Mutating a nanobody against a Gaiella occulta monooxygenase

The starting design is a 126-residue nanobody (VHH) that sits across a helical patch and a neighbouring strand of the antibiotic biosynthesis monooxygenase from Gaiella occulta. All the structures and binding effects described here are a prediction model's best guesses, and none has been measured.

Target, possibly one domain of the protein: MQALEMARFRVAPERVTEMREKRKVALEALRGEFPGLVSEQLVRLDERTWMDLIVWDTRETADTAAERAPQIPEAAAYFGALDEVVAMEHGEVVHSG

Starting nanobody: EVQLVESGGGLVQAGDSLRLSCTASGRTFFLFSTAWFRQAPGKEREFVSVINTVLDTTDYADSVRGRFSISADSAKNTVYLQMNSLKPEDTAVYYCAVPDYWRRRLMVEAEEFAHWGQGTQVTVSS

Folding the sequences together gives this model.
Amino acid sequence: MQALEMARFRVAPERVTEMREKRKVALEALRGEFPGLVSEQLVRLDERTWMDLIVWDTRETADTAAERAPQIPEAAAYFGALDEVVAMEHGEVVHSG
Amino acid sequence: EVQLVESGGGLVQAGDSLRLSCTASGRTFFLFSTAWFRQAPGKEREFVSVINTVLDTTDYADSVRGRFSISADSAKNTVYLQMNSLKPEDTAVYYCAVPDYWRRRLMVEAEEFAHWGQGTQVTVSS
Repeated sequence: MQALEMARFRVAPERVTEMREKRKVALEALRGEFPGLVSEQLVRLDERTWMDLIVWDTRETADTAAERAPQIPEAAAYFGALDEVVAMEHGEVVHSG
Repeated sequence: EVQLVESGGGLVQAGDSLRLSCTASGRTFFLFSTAWFRQAPGKEREFVSVINTVLDTTDYADSVRGRFSISADSAKNTVYLQMNSLKPEDTAVYYCAVPDYWRRRLMVEAEEFAHWGQGTQVTVSS
């Protein structure tokens, strides 16, 4: 059963370009490390607030990625561009259209 | 869940050194920021030191600045507190703590930390 990772974060407007570039690099590294990364979406909620939505092939892969991401340099660099991560949650994907 | 285990405490004499370790296991997503706090009998828990390994920054309480040094070994999910020139006033239970969430700043207030170890006792005799 696929899992959805939901991360709500804030980033200063002047660092959005840096965030977008570092996110791209982090995702390339994560796909290389975890073939089970199925899809990703980046959502802007307001001027400073964004949502990262990542679908993983299994909850096990999602949990492993969350444990190991801090030790992947590209992922750590991406977090460094964010002002804060407000919430991080995982859910089960019960339907996709 | 994150679990934190402190070690390295003990009974020492004034002027001695100790090195505390805080090893994390389980979900390690927020190990970019780790702090040490301490609590002496009858006193409030106080900030000692913090490290942010993404920002490559540290901070210290004034009472320990120049004597204590915080460092990290990310490969081992471990943060160290090197305590030099210990004084009787340093006697306390030392706790390590990590947040639930990333902040792009040093966190020094106890309420910013969600997961705490059980503590390790440091006793400094004169």

Numbering runs sequentially along each chain rather than by an antibody scheme. CDR1 covers the helices: T28 hydrogen-bonds to the backbone of target E67, F29 lies against target F79 and M88, and F32 against target P70, A76 and F79. V54 of CDR2 also meets target A76, and framework N77 hydrogen-bonds to target Q71.

CDR3 follows the strand, with W102 and R104 making main-chain hydrogen bonds to target V85 and D83, respectively. W102 also reaches the backbone of target F79 and L82, while R103 rests against target E84. R104 bonds to the backbone of target G80 and lies near the like-charged target R15. All mutations are in the nanobody, and each design is built from and compared with the incumbent, the best one so far.

1. Y101V+W102R+R104F is expected to reduce affinity greatly. The model cannot place this design reliably, so we know only what is removed from CDR3: a tyrosine grazing target V85, a tryptophan nestled among target F79, L82, E84 and V85, and an arginine lying along target D83. Arginine seems a poor substitute for a ring on this greasy surface, but the mutations cannot be judged separately.

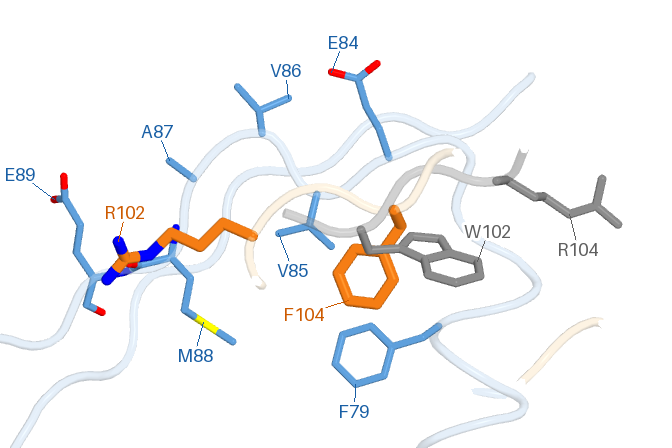
R104F and W102R laid onto the earlier pose near target F79, E84 and V85, with old side chains gray, new ones orange and target residues blue. In every panel, a dashed line is a polar contact in that particular model; the description keeps to bonds found in a majority of the models.

2. With G26N+F32M, affinity is expected to fall, and again no dependable pose emerges. G26 only brushes target E67, whereas F32 covers target P70, A76 and F79. Flexible methionine may fill that space less well than a flat ring, although losing glycine could also strain CDR1.

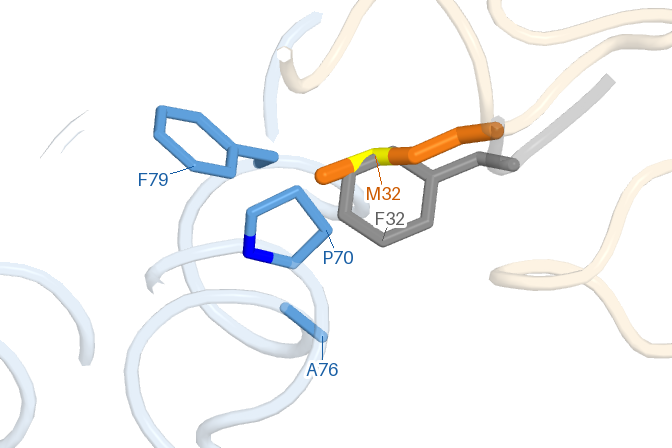
F32M beside target P70, A76 and F79.

3. For F29P+F32L+R103Y, the expectation is a large reduction in affinity. The docking is too uncertain to read. Both CDR1 rings that meet target F79 are gone, and proline restricts the loop's backbone, either of which could matter. The arginine beside target E84 is lost as well, so the cause stays open.

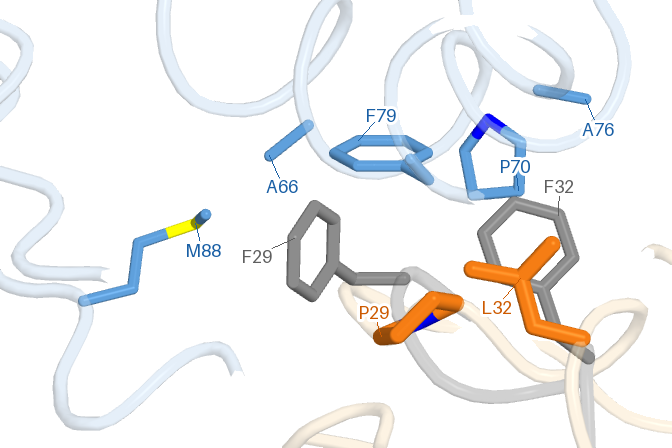
F29P and F32L with target A66, P70, A76, F79 and M88.

4. M107S is expected to enhance affinity, and this design becomes the incumbent. Neither methionine nor serine at this CDR3 position makes lasting contact with the target, so direct contacts do not explain the gain. An effect on the loop's conformation is one possibility.

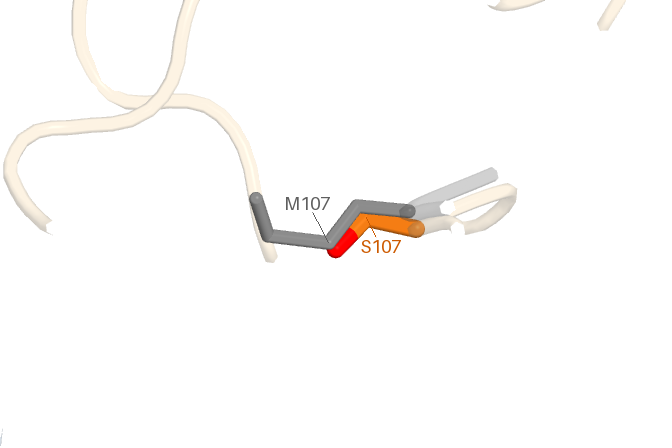
M107S, with no target residue close enough to be drawn.

5. R27S+F29W+L55M is expected to reduce affinity, so the incumbent stays. Positions 27 and 55 remain marginal. F29, which in the incumbent meets target A66 and M88, becomes a tryptophan that also reaches target A69 and F79, and R103 gains a salt bridge to target E84. However, Y101 loses contact with target V86, and W102 loses its bond to the backbone of target L82. Gains in CDR1 may come at the expense of CDR3's fit.

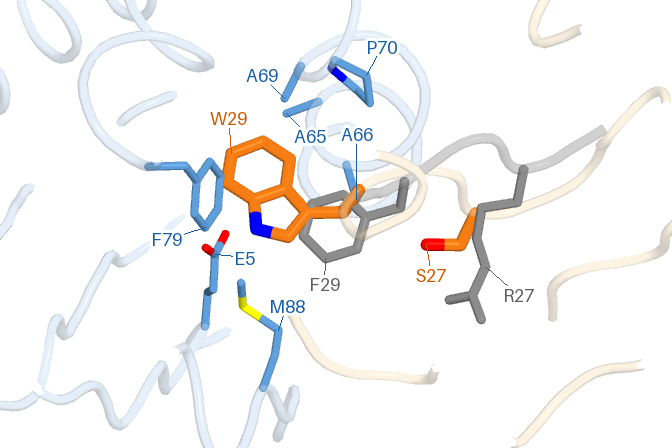
F29W and R27S near target A66, A69, F79 and M88.

6. F29Y+W102Y+V108S is expected to enhance affinity, and all three mutations are carried forward. Y29 keeps target A66 and M88 and adds P70. Y102 gives up tryptophan's bonds to the backbone of target F79 and L82, but still lies against both residues and retains the main-chain bond to target V85. S108, like the valine, stays off the interface, while V54 and L55 settle against target G80. The smaller ring at 102 may let CDR2 approach, though no mutation is isolated.

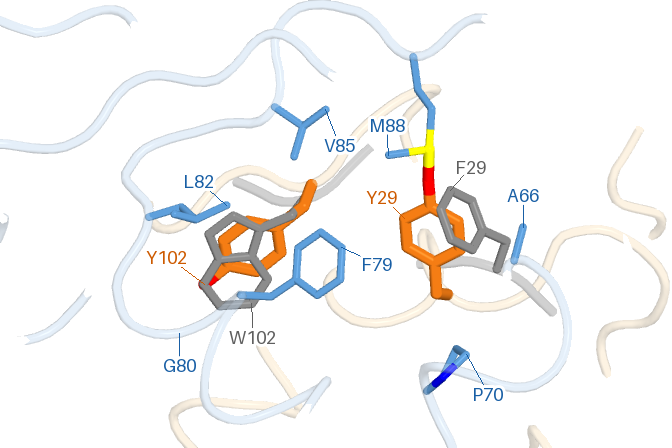
W102Y and F29Y among target A66, P70, F79, L82, V85 and M88.

7. Y29W+Y101F should leave affinity about the same, and the incumbent is retained. W29 keeps target M88 but lets go of A66 and P70. F101 lies along target V85, V86, A87 and M88 just as the tyrosine does, suggesting that the ring does most of the work on this nonpolar stretch.

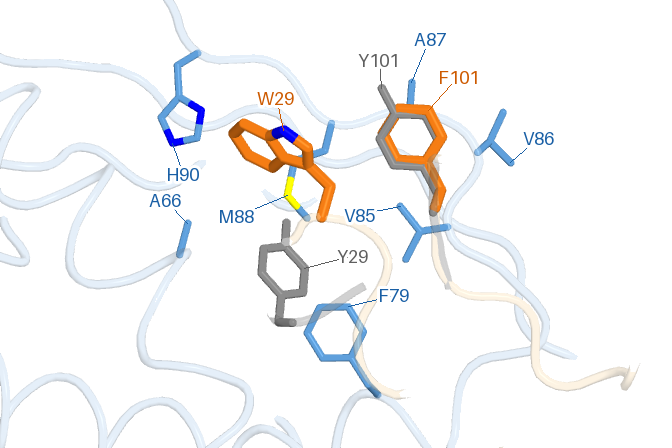
Y101F and Y29W with target A66, F79 and V85 through M88.

8. With S33N+R103N, affinity is expected to rise, giving a new incumbent. Position 33 has no persistent target contact before or after. At 103, a salt bridge to target E84 gives way to glancing contact with D83 and E84, so that charge pair appears dispensable, as exposed ones often are. Y102 now leans on target V85, V54 shifts from target A76 and G80 to F79, and R27 comes near the like-charged target R59. These small rearrangements do not clearly explain the gain.

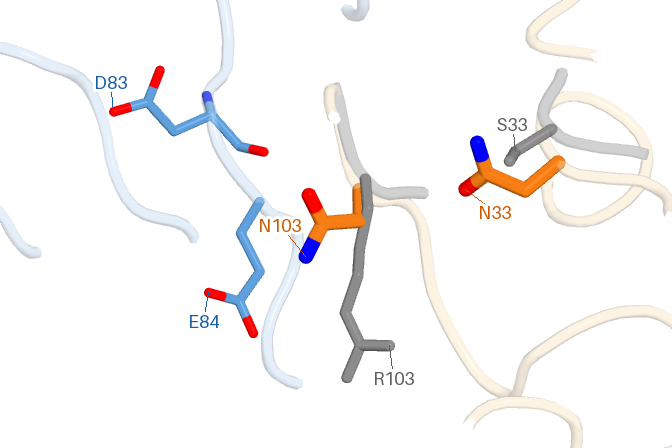
R103N and S33N, with target D83 and E84.

9. Y102N is expected to reduce affinity sharply, and the model no longer settles on a pose. The tyrosine lies against target F79 and V85, bridging helix and strand. Asparagine could in principle make the same main-chain bond to V85, so the likely problem is that a short polar side chain cannot cover this hydrophobic surface.

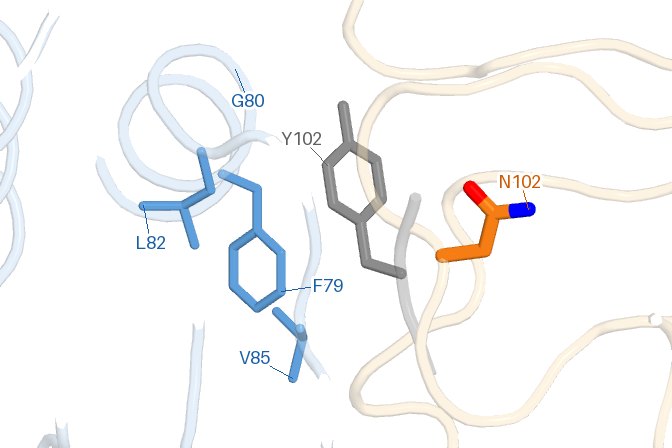
Y102N laid onto the earlier pose beside target F79, G80, L82 and V85.

10. The expected result of R27K+F32R+Y101E is a steep reduction in affinity. K27 is clear of target R59 and just brushes E67. R32 abandons target P70, A76 and F79, and E101 only skims the stretch from target V85 to M88. Both sites trade a ring for a charge, which is probably too costly to bury against nonpolar residues.

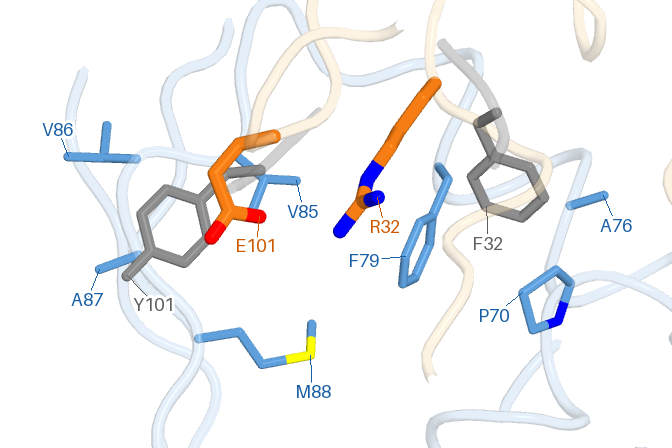
Y101E and F32R opposite target P70, A76, F79 and V85 through M88.

11. F32Y is expected to leave affinity essentially unchanged and is not adopted here. Tyrosine meets the same target residues, P70, A76 and F79, while R27 picks up target A66 and V54 regains target A76. The site apparently accommodates a hydroxyl without rewarding it.

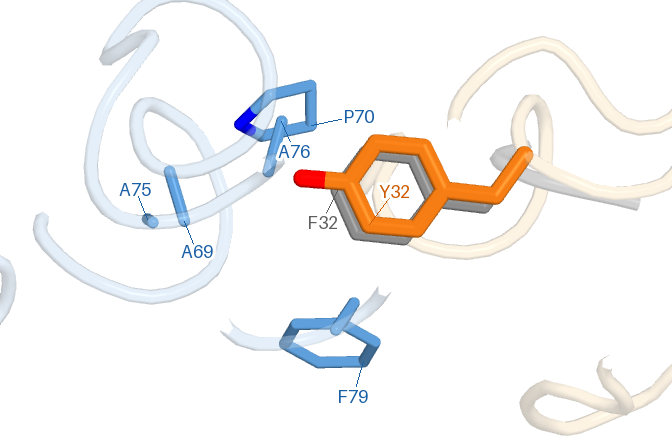
F32Y against target P70, A76 and F79.

12. Y102F is expected to reduce affinity. Phenylalanine keeps target F79, V85 and the main-chain bond, and even adds L82, but V54 loses its contact with target F79. The tyrosine hydroxyl has no evident bond to the target, so the contacts offer only a partial explanation. It may help position the neighbouring loops.

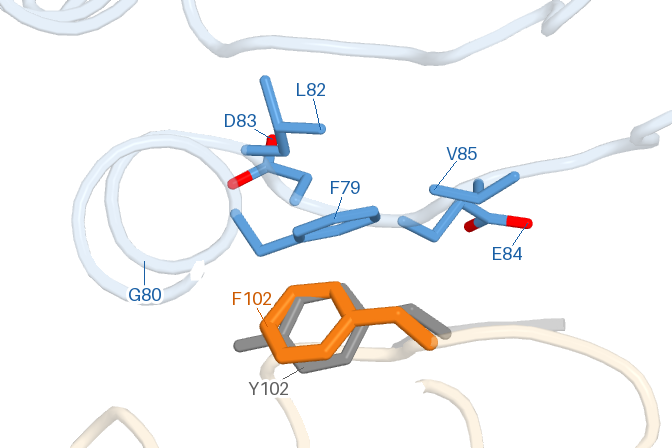
Y102F near target F79, L82 and V85.

13. With F32S, affinity is expected to drop. Serine holds none of the ring's contacts with target P70, A76 and F79, and V54 again comes away from target F79. This suggests that the ring both fills the helical site and supports CDR2 beside it.

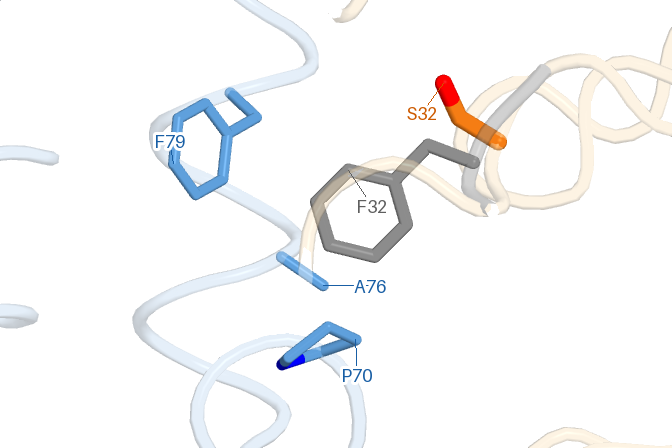
F32S facing target P70, A76 and F79.

14. F32E is expected to reduce affinity severely, leaving no trustworthy pose. As with serine, the ring over target P70, A76 and F79 is gone. The larger penalty plausibly comes from presenting a carboxylate to a patch with nothing to balance its charge.

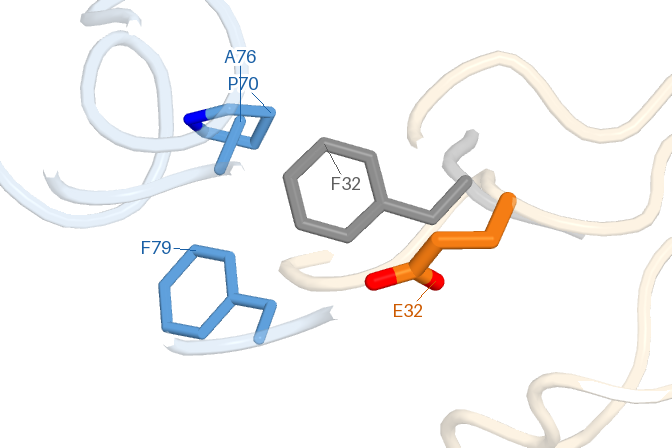
F32E alongside target P70, A76 and F79.

15. F30S+F32Y+D100E is expected to enhance affinity and takes over as incumbent. Y32 preserves the contacts with target P70, A76 and F79, while positions 30 and 100 stay off the interface. Y101 gains a hydrogen bond to the backbone of target M88, N103 gains one to target E84, and R27 is no longer close to target R59. Since F32Y alone is neutral, the benefit probably involves one or both of the other mutations, perhaps through loop shape.

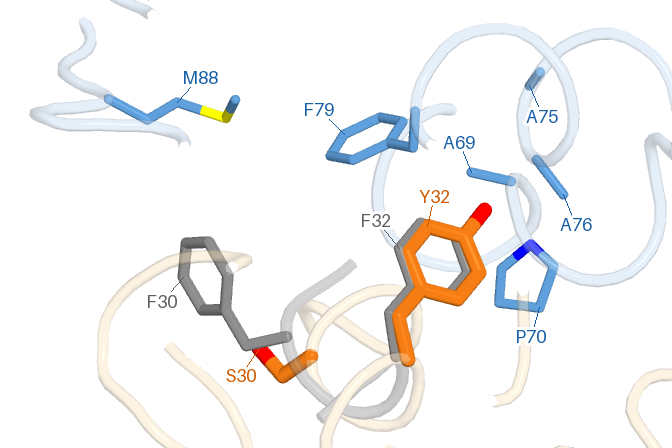
F32Y and F30S near target P70, A76, F79 and M88.

16. For Y32F+Y101R+Y102W, a large reduction in affinity is expected. F32 keeps the same contacts, and W102 recovers its bonds to the backbone of target F79 and L82. R101 still runs along target V85 to A87 and bonds to the backbone of V86, but loses M88 entirely, while N103 loses its bond to target E84. F32 and W102 both occur in earlier incumbents, making Y101R the main suspect, although it is not tested alone.

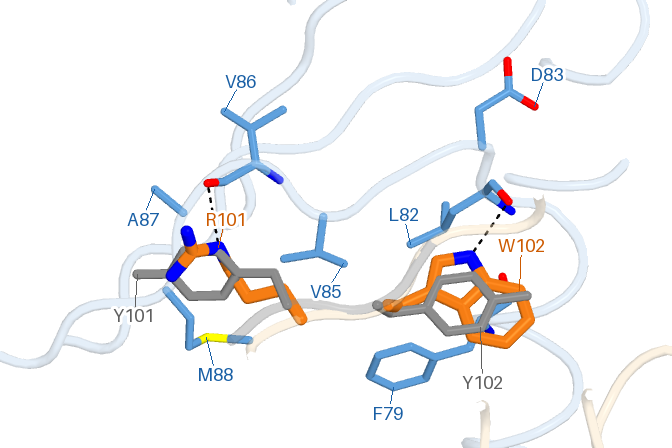
Y102W and Y101R with target F79, L82 and V85 through M88.

17. R27I+T28N+Y29I is expected to reduce affinity substantially. I27 loses a faint touch on target A66, and N28 bonds to the backbone of target P70 instead of E67. I29 holds none of the tyrosine's contacts with target A66, F79 and M88. Even the unmutated Y32 leaves target P70, A76 and F79, which suggests that much of CDR1 has shifted off its site.

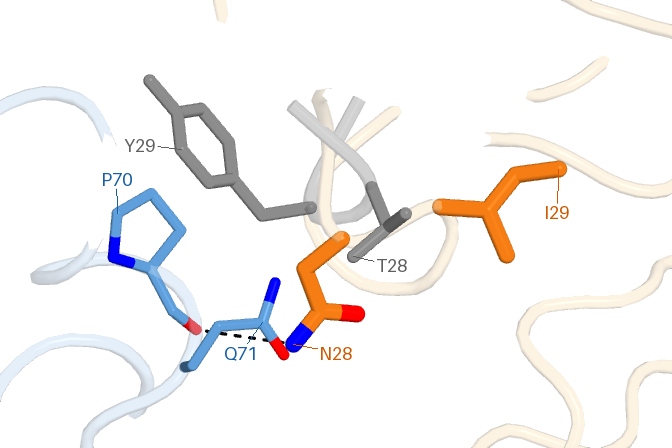
T28N and Y29I near target P70 and Q71, with the old binder laid onto the new pose.

18. With T28I+Y101W+Y102N, affinity is expected to fall a long way, and the pose cannot be determined. Isoleucine lacks the threonine hydroxyl available to the backbone of target E67, and tryptophan changes the ring lying along target V85 to M88. Y102N is already very damaging alone and could account for the result, so we learn little about the other two.

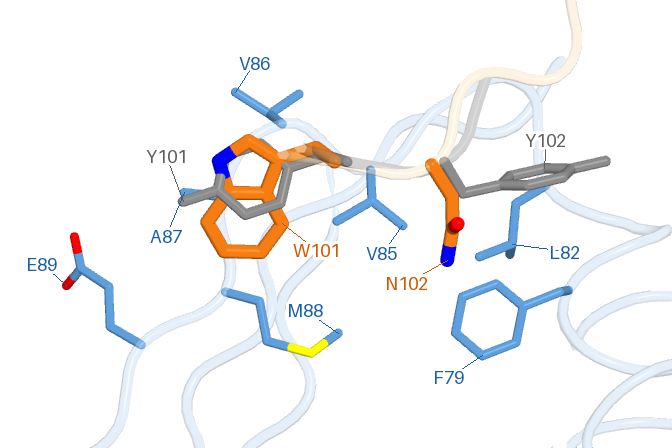
Y101W and Y102N laid onto the earlier pose along target F79 and V85 through M88.

19. Y32V+N103Y is expected to reduce affinity greatly. Valine is hydrophobic but seems too short to engage target P70, A76 and F79. Y103 merely grazes target D83 and E84, losing asparagine's hydrogen bond to E84, and Y101 loses its bond to target M88. Both loops are affected, so the penalty may be shared.

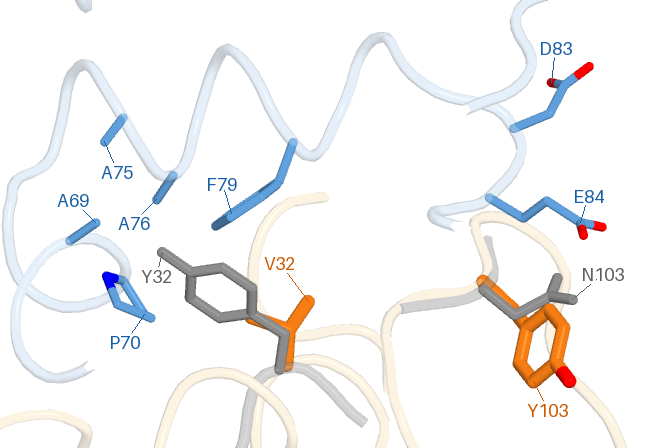
Y32V and N103Y with target P70, A76, F79, D83 and E84.

The best overall is design 15, which has a confidently modelled interface and is expected to have much higher affinity than the start. It carries F29Y+F30S+F32Y+S33N+D100E+W102Y+R103N+M107S+V108S.

Final nanobody: EVQLVESGGGLVQAGDSLRLSCTASGRTYSLYNTAWFRQAPGKEREFVSVINTVLDTTDYADSVRGRFSISADSAKNTVYLQMNSLKPEDTAVYYCAVPEYYNRRLSSEAEEFAHWGQGTQVTVSS

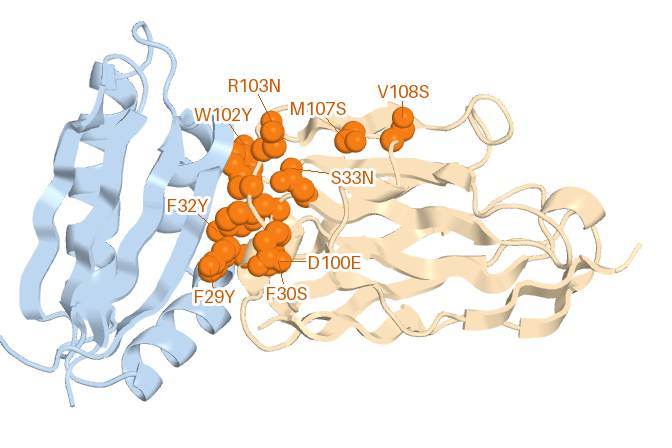
The whole final complex, with the target pale blue, the binder pale orange and side chains that differ from the start as orange spheres.

The predictions favor a binder that surrounds target F79 with aromatic rings and follows the adjacent strand. Nanobody position 32 wants phenylalanine or tyrosine over target P70, A76 and F79. Position 102 prefers tyrosine to phenylalanine, and strongly to asparagine, between target F79 and V85. On less direct evidence, position 29 suits an aromatic near target A66 and M88, and position 101 a tyrosine or phenylalanine along target V85 to M88. Around these rings, the best design keeps T28 bonded to the backbone of target E67, V54 and L55 against the helix, a neutral N103 bonded to target E84, and the main chains of 102 and 104 paired with the strand.

The models disfavor charged or small side chains in place of those rings, and extra contacts at one site do not guarantee a better design. Positions off the interface also deserve attention, as the predicted gain from serine at 107 shows.